# Editing a nanobody against Pseudomonas CheY

The nanobody covered a patch of the Pseudomonas chemotaxis protein CheY made of strands, part of a helix and the surrounding loops. Valine, leucine and proline side chains gave the patch a hydrophobic character, with polar and charged residues among them.

Target sequence: MSNIALRIVIADRQQDQRSKIENMLNRLGYSRVAHLSSFQALQAATRAQGTPFDLLIVNTVLVPSRQFNLLKFCHDNPRIRHALIYEGQRADCSRVSVPVNARIQLCLSPAPDLDSIKRCLHSVDPLFAH

Starting nanobody: QVQLQESGGGLVQPGGSLRLSCAASGSISDFLLMGWYRQVPGKERELVATILSNGKSGFADSARGRFTISRGNAKNTVYLQMNNLKPEDTAVYYCWSRDLLLSGTNTWGQGTQVTVSS

Backbone model:
Amino acid sequence: MSNIALRIVIADRQQDQRSKIENMLNRLGYSRVAHLSSFQALQAATRAQGTPFDLLIVNTVLVPSRQFNLLKFCHDNPRIRHALIYEGQRADCSRVSVPVNARIQLCLSPAPDLDSIKRCLHSVDPLFAH
Amino acid sequence: QVQLQESGGGLVQPGGSLRLSCAASGSISDFLLMGWYRQVPGKERELVATILSNGKSGFADSARGRFTISRGNAKNTVYLQMNNLKPEDTAVYYCWSRDLLLSGTNTWGQGTQVTVSS
């Protein structure tokens, strides 16, 4: 049984990628999913008043400057309760996931897979049973 | 700034073992991720294994079960124990580090050749 009230945000420039991630979430019972396609939109959404994000799924290529540390941004931002960050780098056959802390996972691959999303959901949603 | 010093490459027969080491020095944080990539000529570097400063590790599927990554007594030294080596494991192995929270920057070693052949 899944908490359908969770606020999940997908931030990636590529619509195809956001759709694939949303489809995985929908199959797991999560339909409250928003899309962001730019870093400026992500910054604005995390400064807005209101309820924090329960889970942000974000591609590091969203940030235009390589000097900007997206992982630190998520770590320090109280509006982001949990984050799954994927690198958007070269394709990698390994799906190495690094649990940076209780809130943040770093996926060292160009896209999250179903297993990495499930691991995040076990941390985010106490009702998640998959 | 982190500096990496690698050692341990060489020639080994199929089925053999080899231990690579990498020592990190400089400004080491509690959030330093270290690991190993490998590269076959003409191909992109691929991740082999990672280890966080707290000892948690991850492996690529190709390395799982045959390779072990660990930290040494000095805690800023990382070892890759490679067992049951196959000709497909022949590559240049690069020590790699990333400071996850402070700088977010990657550092690469110069690489060490591992050759598996009879």
């Amino acid at each position: 049984m899944s908490n359908i009230a969770l606020r999940i945000v997908i931030a990636d420039r590529q619509q195809d990628q956001r759709s694939k991630i949303e489809n995985m979430l929908n199959r797991l019972g999560y339909s409250r999913v928003a899309h962001l396609s730019s870093f400026q939109a992500l910054q604005a959404a995390t400064r807005a008043q209101g309820t924090p994000f329960d889970l942000l799924i974000v591609n590091t290529v969203l940030v235009p400057s390589r000097q900007f540390n997206l992982l630190k941004f998520c770590h320090d931002n109280p509006r982001i309760r949990h984050a799954l960050i994927y690198e958007g780098q070269r394709a990698d056959c390994s799906r190495v996931s690094v649990p940076v802390n209780a809130r943040i996972q770093l996926c060292l691959s160009p896209a999250p897979d179903l297993d990495s999303i499930k691991r995040c959901l076990h941390s985010v949603d106490p009702l998640f049973a998959h | 700034q982190v500096q990496l010093q690698e050692s341990g490459g060489g020639l080994v027969q199929p089925g053999g073992s080899l231990r690579l080491s990498c020592a990190a020095s400089g400004s080491i944080s509690d959030f330093l991720l270290m690991g190993w990539y490998r590269q076959v000529p003409g191909k992109e570097r691929e991740l082999v294994a990672t280890i966080l400063s707290n000892g948690k590790s991850g492996f690529a599927d190709s390395a799982r079960g045959r390779f072990t990554i660990s930290r040494g007594n000095a805690k800023n030294t990382v070892y890759l124990q490679m067992n049951n080596l196959k000709p497909e494991d022949t590559a240049v192995y690069y020590c790699w580090s990333r400071d996850l929270l402070l700088s977010g920057t990657n550092t690469w070693g110069q690489g060490t050749q591992v050759t598996v052949s009879s």

Residues are numbered sequentially along each chain, not by an antibody scheme. All structures and binding effects described here were computed, and none was measured in a laboratory.

At the start, the binder's Leu33 (CDR1), Leu47 (framework) and Lys56 (CDR2) lay against the target's Val96, Val98, Pro99 and Leu108. In CDR3, Arg98 formed a salt bridge with target Glu87, while Leu100 met target Asn69, Leu71 and Leu106. Each design was made from, and compared with, the best one so far, called the baseline.

## Design 1: N54T

Bearing N54T, the binder was predicted to bind the target much more strongly. Neither asparagine nor threonine at this CDR2 position kept a steady contact with the target. Elsewhere, binder Leu52 gained packing against target Pro99, and binder Leu100 against target Val100. The β-branched threonine may have favored a loop shape that seated these leucines better, though the contacts did not establish that. This design became the baseline.

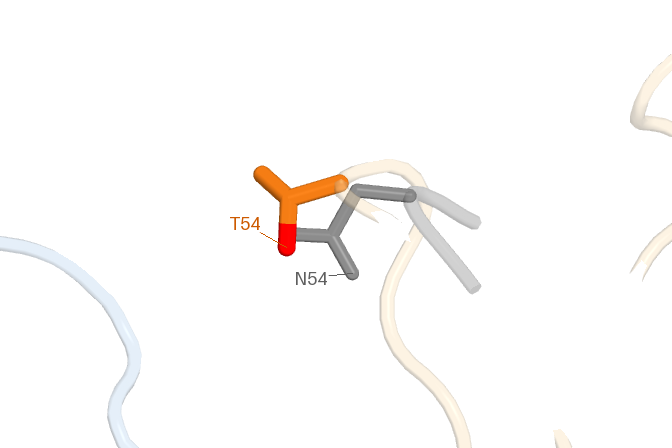
N54T, with no target residue near enough to draw; close-ups show the old side chain in gray, the new one in orange and target residues in blue. Throughout, dashed lines are the polar contacts of just the one model drawn; a bond that most other predictions lack is treated as absent in the text.

## Design 2: F31Y and L32N

The CDR1 edits F31Y and L32N were evaluated together, and the predicted effect on binding was favorable. Tyr31 preserved phenylalanine's packing against target Val100 while adding a hydroxyl. Position 32 had no steady contact before or after, so asparagine may simply have suited solvent better than leucine.

In the framework, Glu44 reached target Ala91 and Leu47 gained a backbone hydrogen bond to target Asp92, while binder Leu101 lost its bond to target Asn69. Neither edit could be credited alone, and both were carried forward.

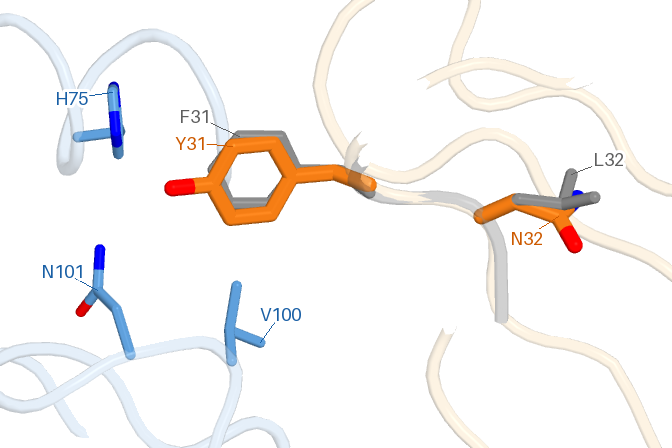
F31Y and L32N with target His75, Val100 and Asn101.

## Design 3: L33V and T50K

With L33V and T50K, predicted binding weakened sharply. Binder Leu33 had rested on target Val98, and Thr50 in CDR2 had only grazed target Val96, Val98 and Leu108. The variant could not be placed reliably on the target, so its contacts were unknown. A long, charged lysine probably fitted poorly among those hydrophobic residues, and the shorter valine may have contributed. Both edits were dropped.

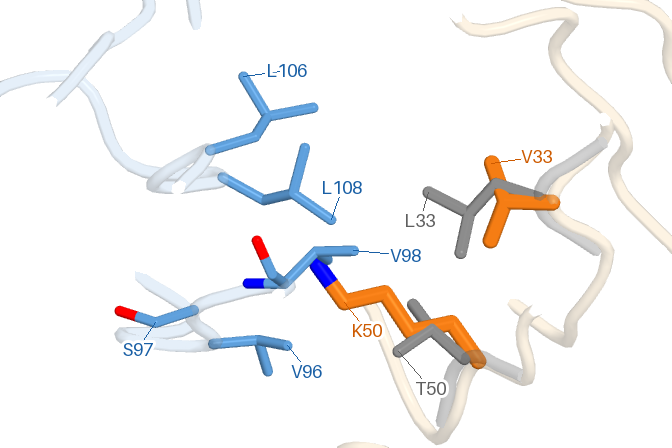
T50K and L33V laid onto the earlier pose, with target Val96, Ser97, Val98, Leu106 and Leu108.

## Design 4: L102V and N106E

The L102V and N106E variant's predicted affinity rose above the baseline. In CDR3, Leu102 had made a backbone hydrogen bond to target Asn69, which Val102 merely brushed. Binder position 106 had no steady contact as either asparagine or glutamate.

The gains appeared in CDR1, where Tyr31 now packed against and hydrogen-bonded to target His75, and Leu33 reached target Leu108. The recent framework contacts with target Ala91 and Asp92 disappeared. A small adjustment in how the binder sat may explain this exchange, but the responsible edit was not isolated. Both joined the baseline.

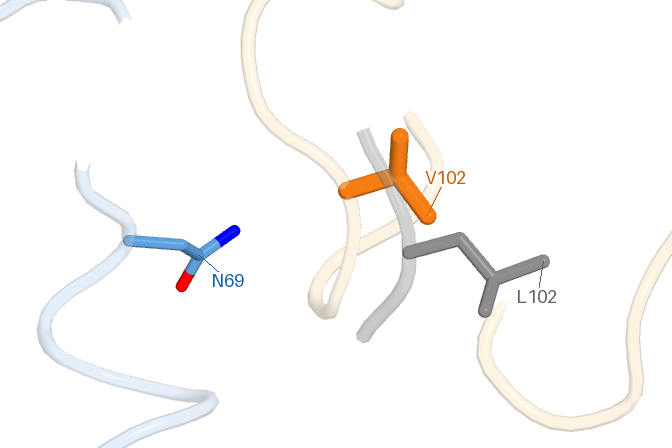
L102V beside target Asn69.

## Design 5: T50R and L100Y

Bearing T50R and L100Y, the binder was expected to bind far less strongly, and no dependable pose emerged. Binder Leu100 had nestled against target Leu71, Val100 and Leu106, with its backbone bonded to Asn69. A broad tyrosine ring may not have fitted there, while arginine at position 50 again brought length and charge to a hydrophobic spot. Either could have been responsible, and the baseline stood.

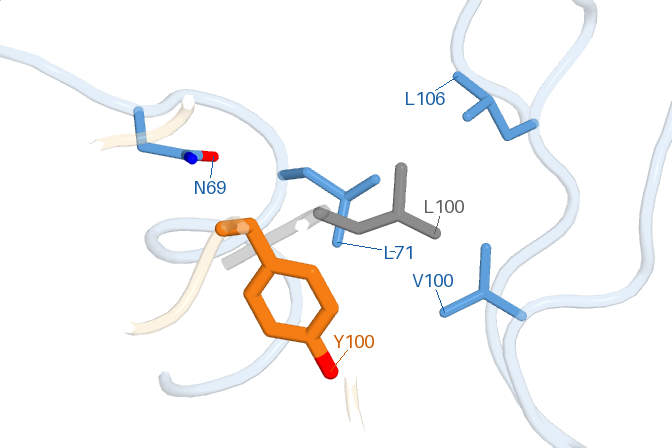
L100Y laid onto the earlier pose, with target Asn69, Leu71, Val100 and Leu106.

## Design 6: S53G

S53G was judged neutral for predicted binding. This CDR2 position had no steady target contact with or without its side chain. Binder Leu47 exchanged packing on target Ser94 for a backbone hydrogen bond, Leu52 gained target Val100, and Leu101 lost target Leu71. These shifts apparently balanced out, and serine was retained.

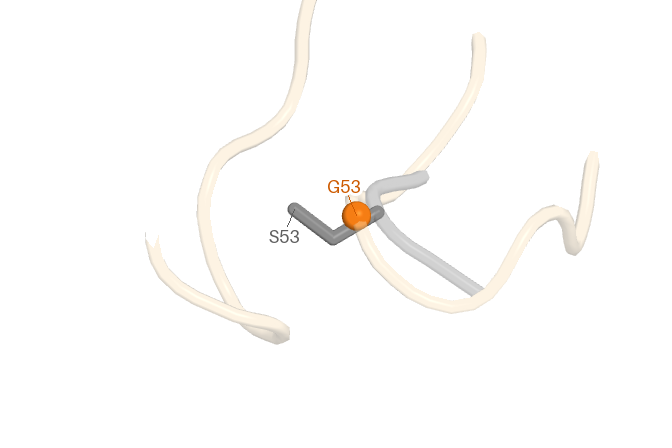
S53G, with no target residue near enough to draw.

## Design 7: K56V and S57T

With K56V and S57T in CDR2, modelled binding held steady. Valine lay against target Pro99 as lysine had, suggesting that this contact needed hydrocarbon rather than charge. Position 57 made no steady contact in either form. Binder Leu52 picked up target Val100 while Leu33 let go of target Leu108. Neither edit was kept.

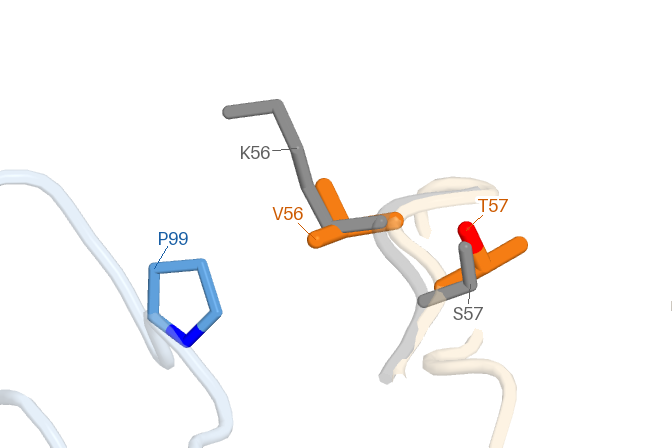
K56V and S57T with target Pro99.

## Design 8: L33I and G58A

The L33I and G58A variant's computed affinity stayed about level with the baseline. Isoleucine, which branches closer to the backbone than leucine, kept target Val98 but missed Leu108. Ala58 in CDR2 skimmed target Val96, Ser97 and Val98 just as glycine had. The salt bridge from framework Asp61 to target Arg95 also lapsed, without evident net cost. The baseline was unchanged.

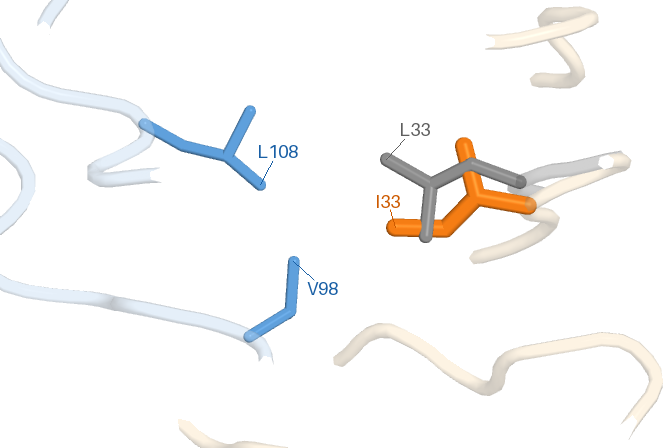
L33I with target Val98 and Leu108.

## Design 9: K56F and V102R

Bearing K56F and V102R, the binder was predicted to bind with essentially unchanged strength. Phenylalanine extended position 56's reach from target Pro99 to Ser97 and Val98. Arg102, like valine, only brushed target Asn69, perhaps leaving its charge in solvent. Broader packing brought the pair no net benefit, and neither edit was adopted.

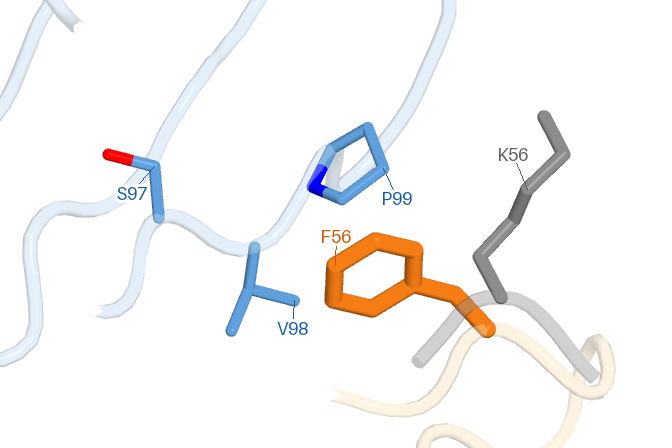
K56F with target Ser97, Val98 and Pro99.

## Design 10: R98K

R98K was tested alone, and the prediction for binding was unfavorable. Binder Arg98 had paired with target Glu87, but lysine found no steady partner despite carrying the same charge. Arginine's longer reach and flat guanidinium group, which can donate several hydrogen bonds, probably mattered. Binder Leu33 and Leu100 also lost target Leu108 and Leu106, respectively, while Leu47 gained a backbone bond to target Asp92. Arginine stayed.

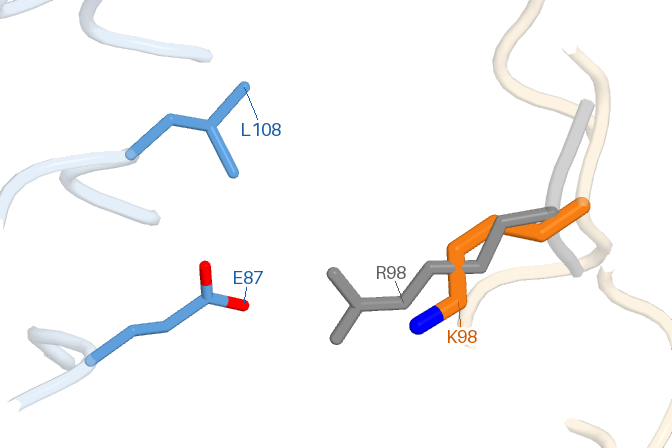
R98K with target Glu87 and Leu108.

## Design 11: S57T

With S57T alone, predicted binding held steady. Neither residue engaged the target consistently. The binder lost the contacts of Leu33 with target Leu108, Asp61 with target Arg95, and Leu100 with target Leu106. Their loss at no apparent cost suggested that they were marginal, and that the Glu87 salt bridge better explained the previous result. The edit was not kept.

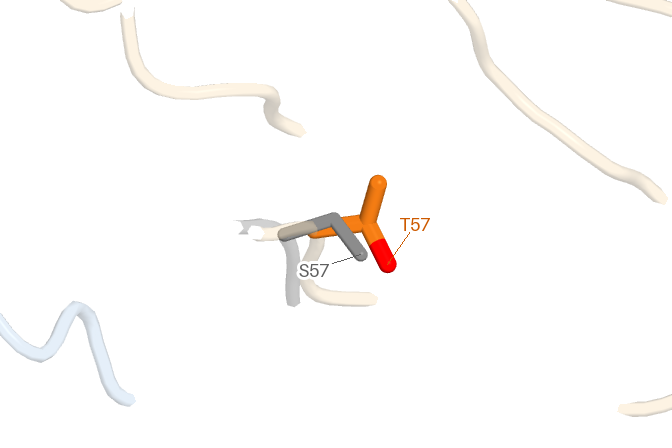
S57T, with no target residue near enough to draw.

## Design 12: T50I and S103G

The T50I and S103G variant's predicted affinity sank far below the baseline. Ile50 packed against target Val96, Val98 and Leu108, which threonine had scarcely touched, while binder Leu33 lost Leu108 and Leu52 gained target Val100. In CDR3, Ser103 had hydrogen-bonded to the backbone of target Arg66 and rested on Gln67; glycine gave up both and only grazed Asn69.

Losing that anchor, crowding at position 50, or both could have outweighed the added packing. Both edits were discarded.

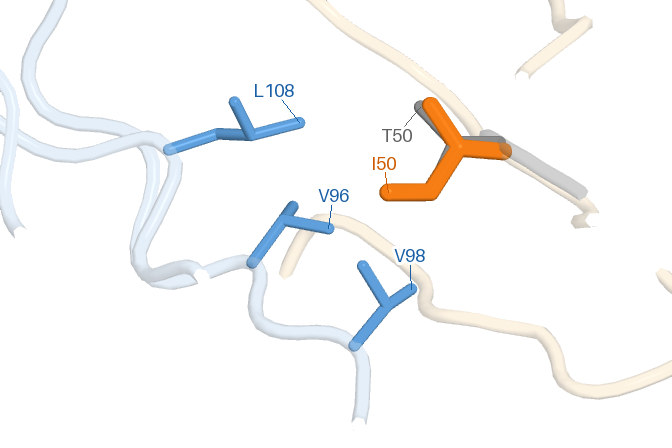
T50I with target Val96, Val98 and Leu108.

## Design 13: R98D

Bearing R98D, the binder was predicted to bind much less strongly. The salt bridge to target Glu87 vanished, aspartate made no steady contact, and binder Leu33 lost target Leu108. The penalty exceeded lysine's, plausibly because a negative charge near Glu87 added repulsion to the lost attraction. Arginine again remained.

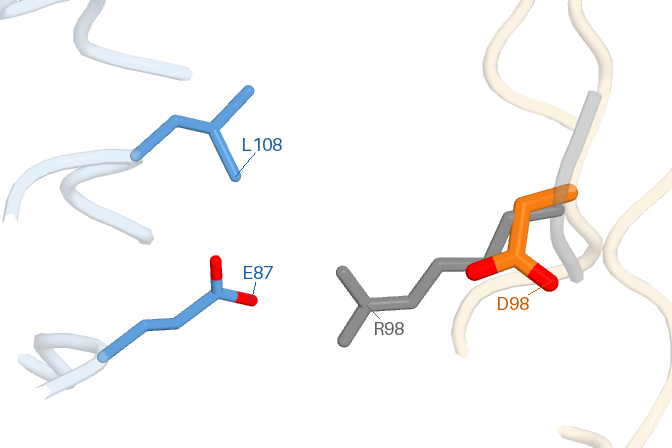
R98D with target Glu87 and Leu108.

## Design 14: L100H and V102T

L100H and V102T together were predicted to be unfavorable for binding. Histidine surrendered Leu100's hydrophobic packing and backbone bond, retaining only a glancing contact with target Asn69. Thr102 lay loosely by target Arg66 and Phe68 instead of Asn69.

The pose shifted, with binder Tyr31 leaving target His75 and Val100, and Leu47 gaining a backbone bond to target Ser94. A polar ring probably suited the leucine's site poorly, although the edits were not separated. Neither was kept.

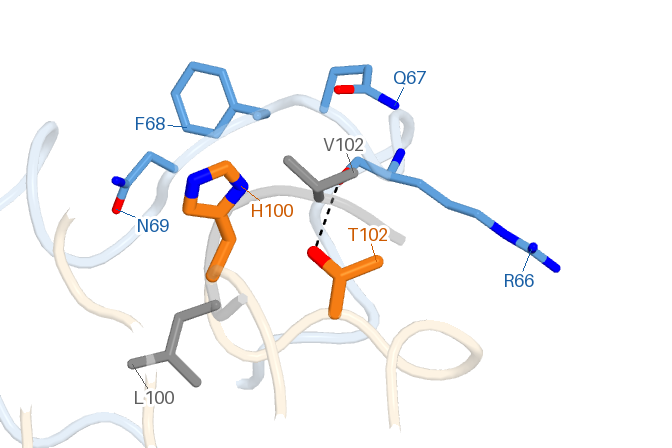
L100H and V102T with target Arg66, Gln67, Phe68 and Asn69, the old binder laid onto the new pose.

## Design 15: L33I and V102L

With L33I and V102L, computed binding weakened. Ile33 again held target Val98 without Leu108, and Leu102, like valine, only skimmed target Asn69. More strikingly, binder Tyr31 lost target His75 and Val100. Because L33I had been tolerated in design 8, the return to Leu102 was the likelier cause, though unproven. Size alone would not explain it, since arginine had been tolerated there. The baseline stood.

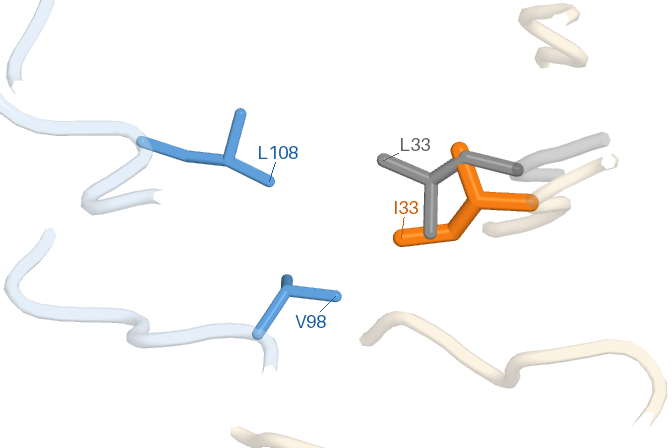
L33I with target Val98 and Leu108.

## Design 16: L101S and V102L

The L101S and V102L variant's predicted affinity fell far below the baseline. Binder Leu101 had lain along the target helix at Leu71, Lys72 and His75, whereas the small, polar serine only grazed Asn69. Leu102 sat loosely near target Arg66 and Phe68.

The pose moved, and binder Tyr31 again lost target His75 and Val100. New contacts from binder Tyr37 to target Asp92 and Leu52 to target Val100 did not compensate. The steeper drop than in design 15 suggested that Leu101's packing mattered. Both edits were dropped.

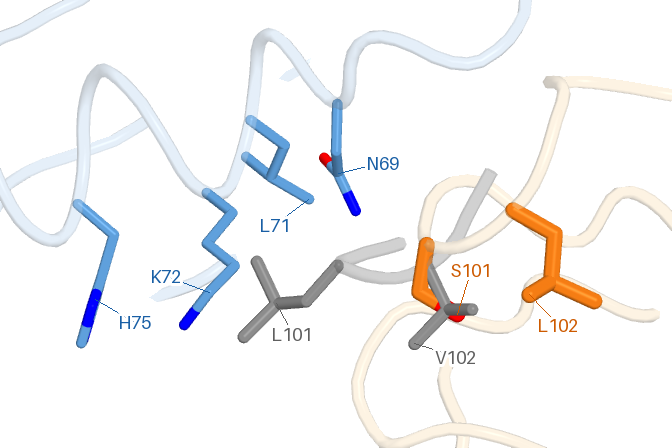
L101S and V102L with target Asn69, Leu71, Lys72 and His75.

## What the target wants from a binder

Design 4 was the best overall, carrying F31Y, L32N, N54T, L102V and N106E. Its interface was modelled with confidence, and it was predicted to bind far better than the starting nanobody.

Final sequence: QVQLQESGGGLVQPGGSLRLSCAASGSISDYNLMGWYRQVPGKERELVATILSTGKSGFADSARGRFTISRGNAKNTVYLQMNNLKPEDTAVYYCWSRDLLVSGTETWGQGTQVTVSS

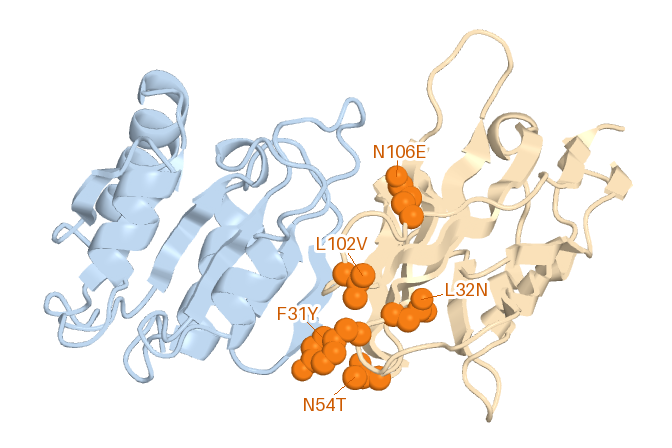
The final complex, with the target in pale blue, the binder in pale orange and side chains that differ from the start as orange spheres.

The predictions favored a CDR3 with arginine at 98, facing target Glu87. On the less direct evidence of paired edits, they favored leucines at 100 and 101 against the surface around target Leu71, and serine at 103 to bond with the target Arg66 backbone. They also favored binder Tyr31 reaching target His75 and Val100, leucine or possibly isoleucine at 33 over target Val98, and Thr54 and Val102 in supporting roles. Framework Tyr37 and Leu47, never edited, met target Arg90 and Val96, respectively, while binder positions 53 and 56 to 58 tolerated the edits tried.

The predictions argued against replacing binder Arg98, even with lysine, and especially with an acid. They also disfavored designs with polar residues at 100 or 101, glycine at 103, or anything tried that was larger than threonine at 50, however hydrophobic the neighboring target surface looked.